# Reading an Interface: A Two-Helix Minibinder Against a Phage Head Closure Protein

The target is the phage head closure protein from Priestia, and the binder is a 78-residue minibinder.

Target sequence: MLYRDIAYLITTEIQKISGVQKLVSTGKQMVFVNKKDIGTQEFYLASQSGIKLELMLNMHTLDYNSQEYLEFNSKTYKIIRTYDKGEQIELKCQAYGGKF

Starting binder sequence: QQQQQQALSSSARNEAILALIDSMMDAVQKALYEVRRRRKQRQQQGQQQGQQQEEEEEQAIIRLYFLLQRLKEQARQQ

Predicted structure:
């Protein structure tokens, strides 16, 4: 099996609700993913930039449309960096504590 | 002797069933990518006809994937 897990890519936009701008989820797309181990060097480099790298996923590049957020294992993450490897794309993710 | 041969045959059968389910799930993943590739190609060409039918097809493939995942879990428990 090519991919063993699922994630949901989240589309967002900023809407004015009751006079306040809010980040709102406008859609989710199910995608197949594989979780990757975070290398010690990658973790260290992200930490030097004040970013706690908590999740790395691979998925088919076809499914990625520049989304900035995803859900994996019932947790929300912000996609902070992508690495396009051709057929697959690697997503580097930080936990996101905000709400949509 | 007979119990050991029966246990090995049952284990081999269970592994064959799990491998078949994995193969079907792989085919379902490939089918989903093909539907999505087709939809993306049509959108780039400005064609809008059939979008609702393609969305329904995609959702059916996703439902089939989750059904196969459920069958795999049931087979692992046996």
């Amino acid at each position: 099996m090519l991919y063993r897990d699922i994630a949901y890519l989240i589309t967002t936009e900023i809407q004015k609700i009751s006079g306040v701008q809010k980040l709102v989820s406008t859609g989710k797309q199910m995608v197949f993913v594989n979780k990757k181990d975070i290398g010690t060097q990658e973790f260290y480099l992200a930490s030097q930039s004040g970013i706690k790298l908590e999740l790395m996923l691979n998925m088919h590049t076809l499914d990625y449309n520049s989304q900035e957020y995803l859900e994996f294992n019932s947790k929300t993450y912000k996609i902070i960096r992508t690495y396009d490897k051709g057929e697959q794309i690697e997503l580097k993710c930080q936990a996101y504590g905000g709400k949509f | 002797q007979q119990q050991q041969q029966q246990a090995l045959s049952s284990s081999a059968r269970n592994e064959a069933i799990l491998a078949l389910i994995d193969s079907m799930m792989d085919a379902v993943q490939k089918a989903l990518y093909e539907v999505r590739r087709r939809r993306k190609q049509r959108q780039q060409q400005g064609q809008q006809q059939g979008q609702q039918q393609e969305e329904e097809e995609e959702q059916a493939i996703i439902r089939l994937y989750f059904l196969l995942q459920r069958l795999k879990e049931q087979a692992r428990q046996q």

Every structure and every effect described here was computed, with each verdict resting on how a structure prediction model scored the interface, and none of it was measured in a laboratory.

## The middle of helix 1

Trial 1 combined two substitutions in the binder, Y33->E in the middle of helix 1 and R76->L near the end of helix 2. Set against the baseline, which here was the starting design, the pair was predicted to be worse, by a large margin. Binder Y33 had packed on target Y3, F32, H60 and D63, whereas E33 kept only H60. Binder R36, one turn further along, also lost its packing on target Q29 and D63. Position 76 had no steady target contact before or after. A likely reason is that a charged carboxylate is a poor replacement for an aromatic ring beside Y3 and F32, and it also sits near the like-charged D63. The starting design remained the baseline.

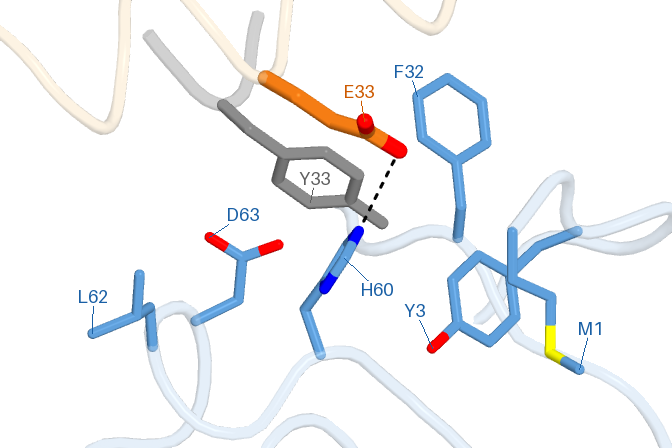
Close-up of Y33->E, with the old side chain in gray, the new one in orange and target residues M1, Y3, F32, H60, L62 and D63 in blue. Throughout, dashed lines are the polar contacts of just the one model drawn; the text counts only contacts that most of the models share.

Trial 2 made three substitutions along helix 1: D26->W, Q29->N and Y33->F. The verdict on the trio was much reduced predicted binding. W26 packed on target M1 and L2, where D26 had touched M1 alone. N29 kept the hydrogen bond from its side chain to the backbone of Y3, and its packing on Y3 and F32, and added L2. F33 packed on H60 and L62 but gave up Y3, F32 and D63, and R36 lost its packing on D63. Binder V28 gained packing on F32, and binder Y65 gained a hydrogen bond to the backbone of target R4. With gains and losses mixed and three changes made at once, the contacts do not show which one did the damage. The baseline was unchanged.

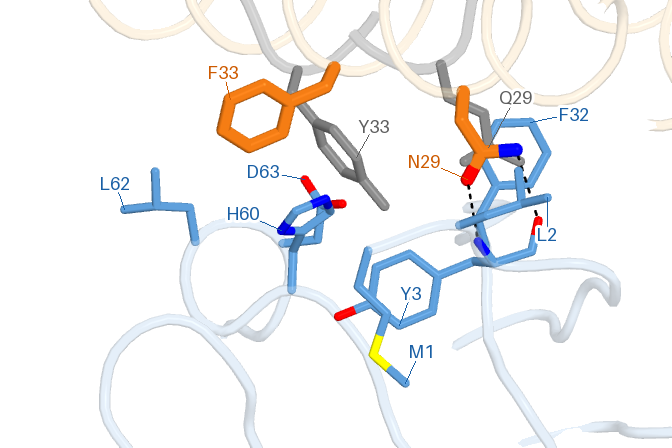
Close-up of Q29->N and Y33->F, with target residues M1, L2, Y3, F32, H60, L62 and D63.

## From the far end of helix 1 across to helix 2

Trial 3 tested K40->M, at the far end of helix 1. With this substitution, binding was predicted to deteriorate versus the baseline. K40 had packed on target L62, and so did M40, so the listed contacts do not explain the loss. The obvious chemical difference is the lysine's positive charge, which may have been useful at this edge, close to the acidic D63. K40 stayed.

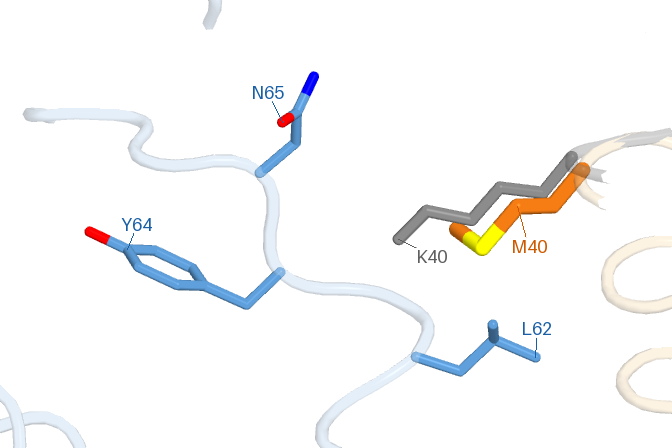
Close-up of K40->M, with target residues L62, Y64 and N65.

Trial 4 placed M25->F early in helix 1, K40->E at its far end and Y65->W in helix 2. Versus the baseline, the triple mutant was predicted to bind far worse. In the baseline these positions had packed on target M1, L62 and F32 respectively. For the mutant, the model did not settle on an arrangement reliable enough to read contacts from, so the loss cannot be assigned to any one position. The design was not carried forward.

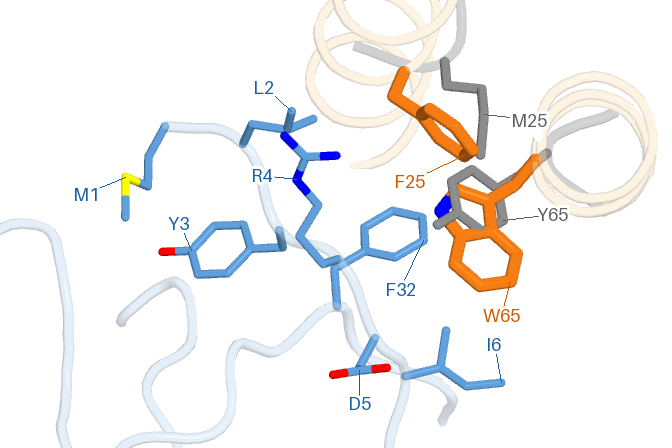
Close-up of Y65->W and M25->F, with target residues M1, L2, Y3, R4, D5, I6 and F32.

Trial 5 changed one residue of helix 2, I62->T. Compared with the baseline, the prediction came out worse. I62 had packed on target M30, while T62 hardly reached it. R36 also lost its packing on target Q29, though binder D26 gained some on L2. The probable cause is size and polarity: threonine is smaller than isoleucine and carries a hydroxyl, so it offers less greasy surface to a methionine. I62 was retained.

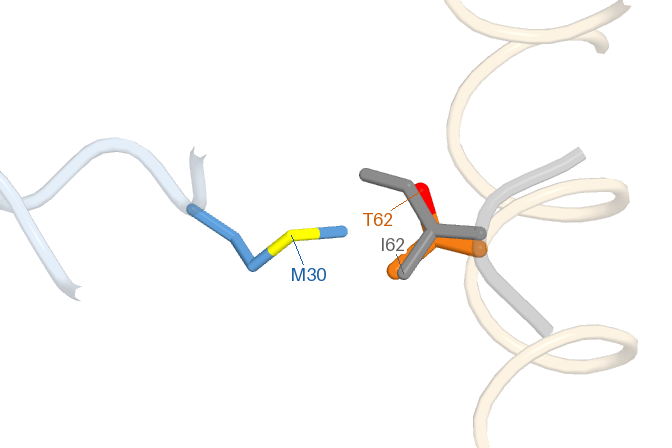
Close-up of I62->T, with target residue M30.

## Two aromatic positions facing F32

Trial 6 made Y33->F on its own. The verdict was improved predicted binding, and F33 entered the baseline. The ring packed on the same four target residues as before: Y3, F32, H60 and D63. Nearby, binder R37 gained packing on L62 while R36 lost its packing on D63. Phenylalanine is tyrosine without the hydroxyl, so the inference is that this hydroxyl was contributing little and that a purely nonpolar ring suited the site better. The result also makes Y33->F an unlikely culprit for the large loss in trial 2.

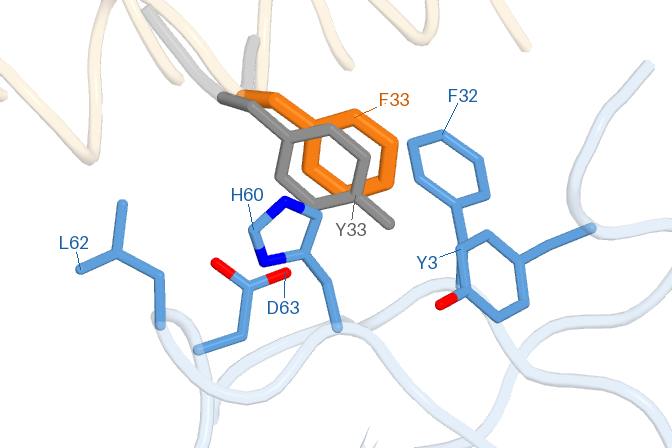
Close-up of Y33->F, with target residues Y3, F32, H60, L62 and D63.

Trial 7 tested Y65->L in helix 2. Here predicted binding deteriorated sharply versus the baseline. L65 still packed on target F32, as Y65 had. The recorded changes lay mostly on helix 1: M25 and D26 lost their packing on M1, and binder Q29 lost its packing on F32. In partial exchange, binder D22 packed on L2 and formed a salt bridge with target R4, and D26 hydrogen-bonded to the backbone of M1. Leucine is nonpolar but not aromatic, so the likeliest reading is that F32 was better matched by a ring. Y65 stayed.

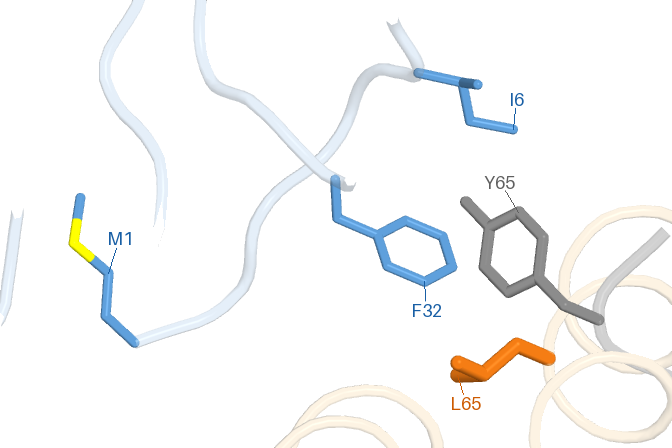
Close-up of Y65->L, with target residues M1, I6 and F32.

Trial 8 joined M25->Q and Q29->F on helix 1 with Y65->P on helix 2. Versus the baseline, this combination was predicted to bind far worse. Before the change, M25 packed on target M1, Q29 hydrogen-bonded to the backbone of Y3 and packed on Y3 and F32, and Y65 packed on F32. Afterwards the predicted pose was too uncertain to give trustworthy contacts. Proline generally disrupts a helix when placed inside one, which may have contributed, but the three effects cannot be separated. The baseline held.

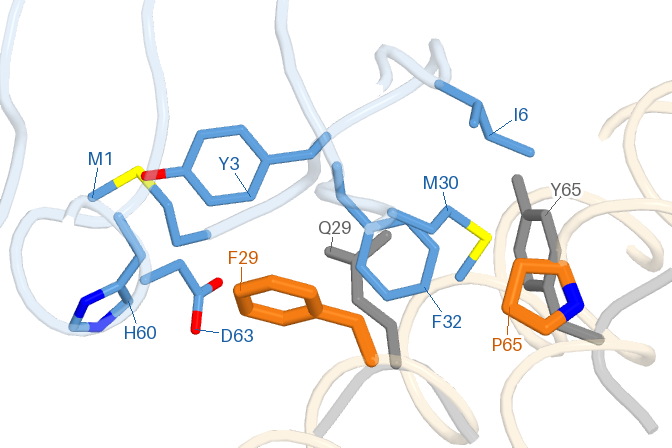
Close-up of Q29->F and Y65->P, with target residues M1, Y3, I6, M30, F32, H60 and D63.

## The near end of helix 1, by M1, L2 and R4

Trial 9 paired two conservative substitutions on helix 1, D26->E and L32->V. Set against the baseline, the pair was predicted to be better, and both were carried forward. D26 had only packed on target M1; E26 packed on M1 and L2 and hydrogen-bonded to the backbone of M1. V32 packed on F32 just as L32 had. Elsewhere, D22 gained packing on L2 and a salt bridge with R4, M25 lost its packing on M1, and R36 exchanged target Q29 for D63. Glutamate keeps aspartate's charge on a longer side chain, which plausibly explains the wider reach, but the trial does not show how the gain divides between the two changes.

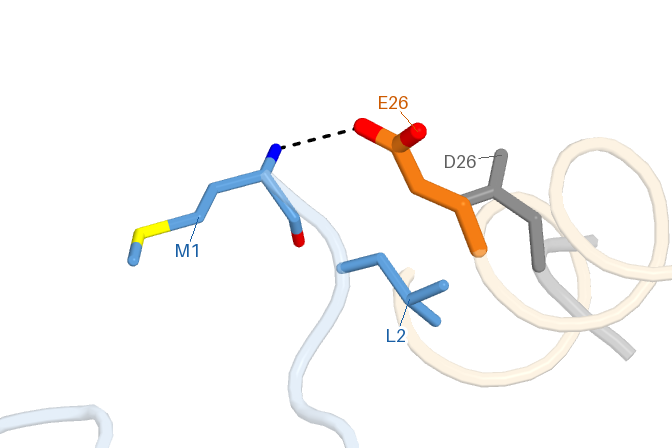
Close-up of D26->E, with target residues M1 and L2.

Trial 10 combined Q6->N and A12->P, near the start of the binder, with K72->A in helix 2. The verdict was essentially unchanged predicted binding. Positions 6 and 12 had no steady target contact in either version. K72 had sat close to target R4, positive charge near positive charge, and A72 touched nothing. Removing that repulsion might have been expected to help, but no net gain appeared, which suggests that its cost was small or was offset by another change. The baseline was kept as it was.

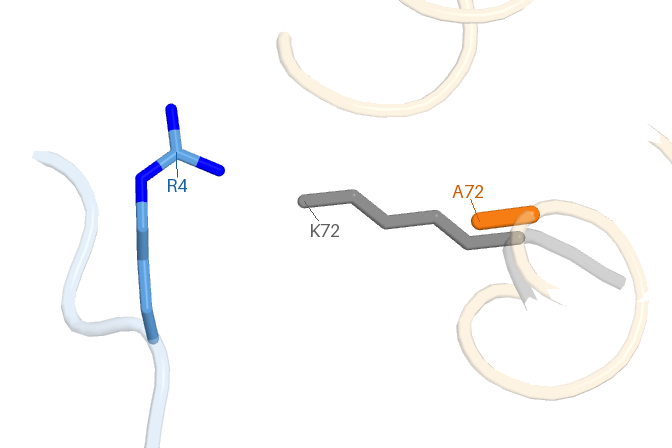
Close-up of K72->A, with target residue R4.

Trial 11 made D22->V, E26->D and F33->H, all on helix 1. With these three in place, binding was predicted to deteriorate versus the baseline. V22 lost both the packing on L2 and the salt bridge with target R4. D26 kept its hydrogen bond to the backbone of M1 but no longer packed on L2. H33 packed only on H60, where F33 had also covered Y3 and F32. One plain reason is that valine has no charge with which to pair with R4, though the other two changes also cost contacts and none can be singled out. D22, E26 and F33 all remained.

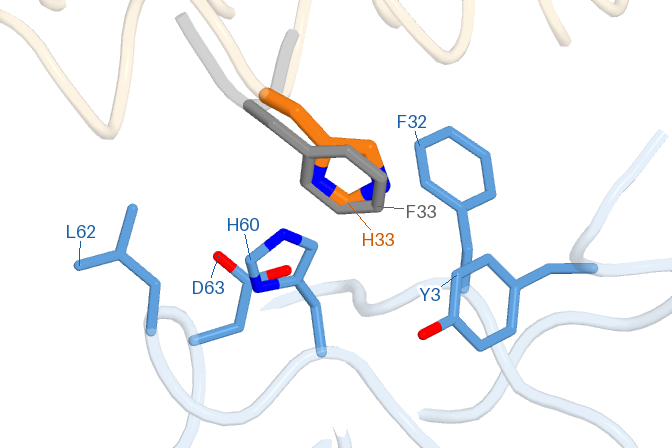
Close-up of F33->H, with target residues Y3, F32, H60, L62 and D63.

## Helix 2 over I6, and the far edge again

Trial 12 introduced A31->F on helix 1 and F66->Q on helix 2. Versus the baseline, the double mutant was predicted to bind far worse. Position 31 had no steady target contact in either form. F66 had packed on target I6, while Q66 only grazed I6 and Y8. Y65 picked up packing on I6, but D22 lost its salt bridge with R4 and E26 its packing on L2. A polar amide is a weak substitute for an aromatic ring against isoleucine, which probably accounts for part of the loss, although A31->F was not tested separately. F66 stayed.

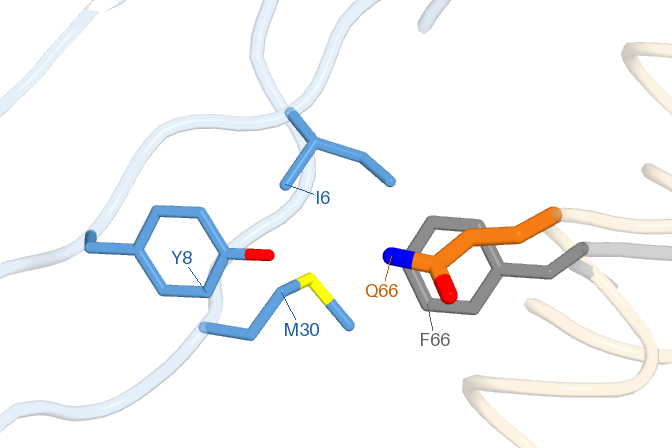
Close-up of F66->Q, with target residues I6, Y8 and M30.

Trial 13 returned to the far end of helix 1 with K40->P. Compared with the baseline, the prediction was worse. In this baseline, K40 hydrogen-bonded to the backbone of target L62 and to N65, and P40 made no steady contact at all. Proline's short, nonpolar side chain has nothing to replace lysine's charged amine, which is the likely reason. K40 was kept.

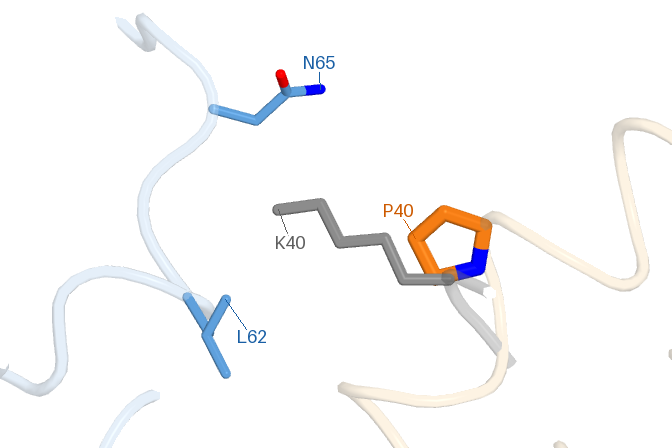
Close-up of K40->P, with target residues L62 and N65.

## Helix 1 over M1 and L2

Trial 14 changed E26->K alone. The verdict was reduced predicted binding. E26 had hydrogen-bonded to the backbone of M1 and packed on M1 and L2, but K26 only packed on M1. Further along the helix, R37 lost its packing on L62 and K40 its hydrogen bond to N65. The substitution swaps a negative charge for a positive one, and the inference is that this spot favored the acid. E26 remained.

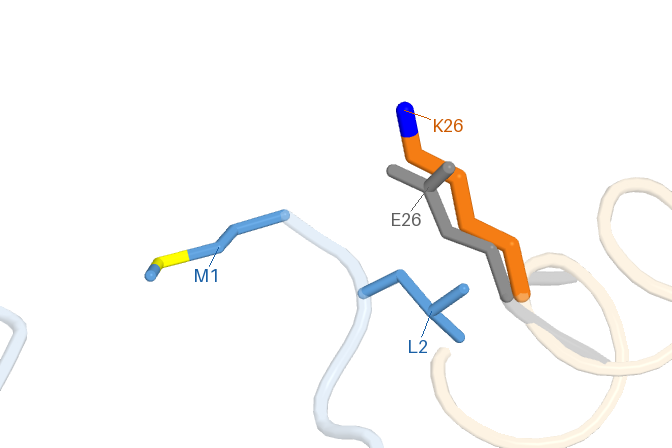
Close-up of E26->K, with target residues M1 and L2.

Trial 15 combined E26->W and Q29->M on helix 1 with F66->L on helix 2. With all three, predicted binding deteriorated versus the baseline. W26 packed on L2 but lost M1 entirely. M29 packed on L2, Y3 and F32 but gave up the hydrogen bond to the backbone of Y3. L66 merely brushed I6 and Y8, and D22 lost both L2 and its salt bridge with R4. A nonpolar methionine cannot replace glutamine's side-chain hydrogen bond, which is one plausible contribution among several. The baseline stood.

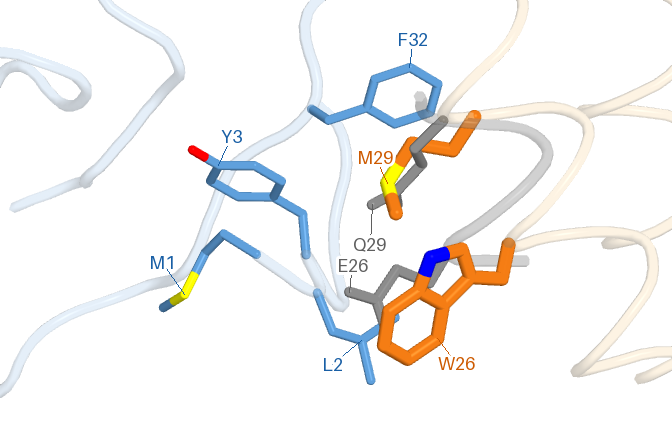
Close-up of Q29->M and E26->W, with target residues M1, L2, Y3 and F32.

Trial 16 brought together M25->T on helix 1 and Q51->L and R76->A on helix 2. Versus the baseline, the trio was predicted to bind better, and it was carried forward. M25 had made only marginal contact with target L2, while T25 packed on it. Positions 51 and 76 had no steady target contact before or after, and Y65 gained packing on I6. The contact at position 25 is the most direct visible change, but the improvement belongs to the trio, since no substitution was tested alone.

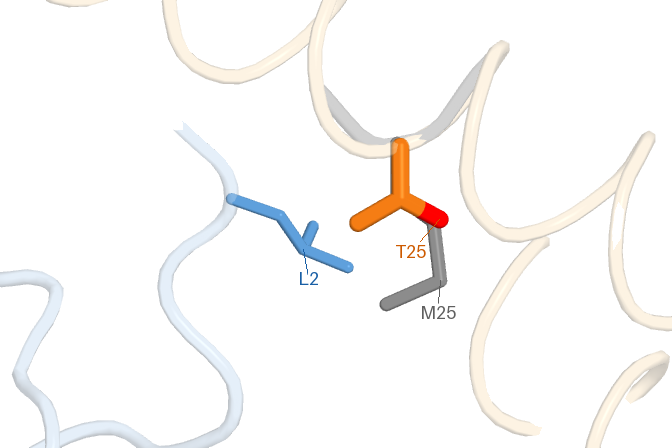
Close-up of M25->T, with target residue L2.

## The final design

The design from trial 16 was the overall best, predicted to be far better than the starting one. It carries M25->T, D26->E, L32->V, Y33->F, Q51->L and R76->A.

Final binder sequence: QQQQQQALSSSARNEAILALIDSMTEAVQKAVFEVRRRRKQRQQQGQQQGLQQEEEEEQAIIRLYFLLQRLKEQAAQQ

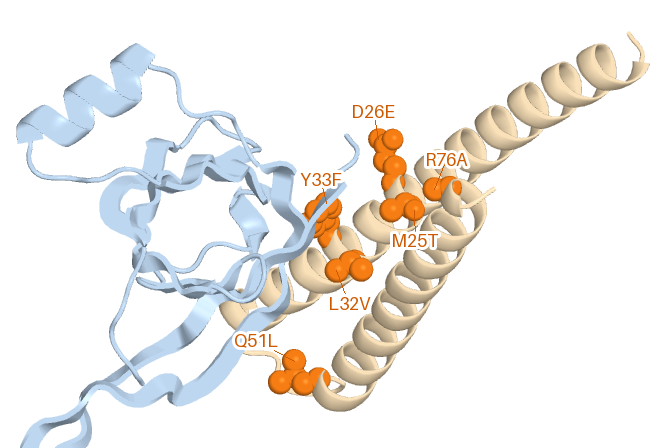
The whole final complex, with the target in pale blue, the binder in pale orange and the side chains that differ from the start shown as orange spheres.

## What this target wants from a binder

The predictions favor a nonpolar aromatic ring at position 33, over Y3, F32 and H60. Phenylalanine beat tyrosine in a clean comparison, while glutamate and histidine lost in combinations. Position 65 favors tyrosine facing F32: leucine alone was far worse, and tryptophan and proline failed only in company. Position 66 appears to need phenylalanine against I6, since glutamine and leucine both weakened that contact, though never in isolation. At position 62, isoleucine over M30 was predicted to be better than threonine.

Polar and charged groups matter around this core. Position 26 favors glutamate beside M1 and L2; lysine lost on its own, and tryptophan and aspartate lost in groups. Position 40 favors lysine, since methionine and proline each lost alone. Glutamine at position 29 and aspartate at position 22 look worth keeping for the backbone of Y3 and for R4, but their replacements were tested only in groups. R36, which pairs with D63, was never varied.

Threonine at 25 and valine at 32 came in with improved combinations, so their own value is unproven. The predictions advise against placing acid at position 33, shrinking or polarizing the residues that cover M30 and I6, and removing the charge at position 40. Easing the like-charge contact between K72 and R4 brought no visible gain.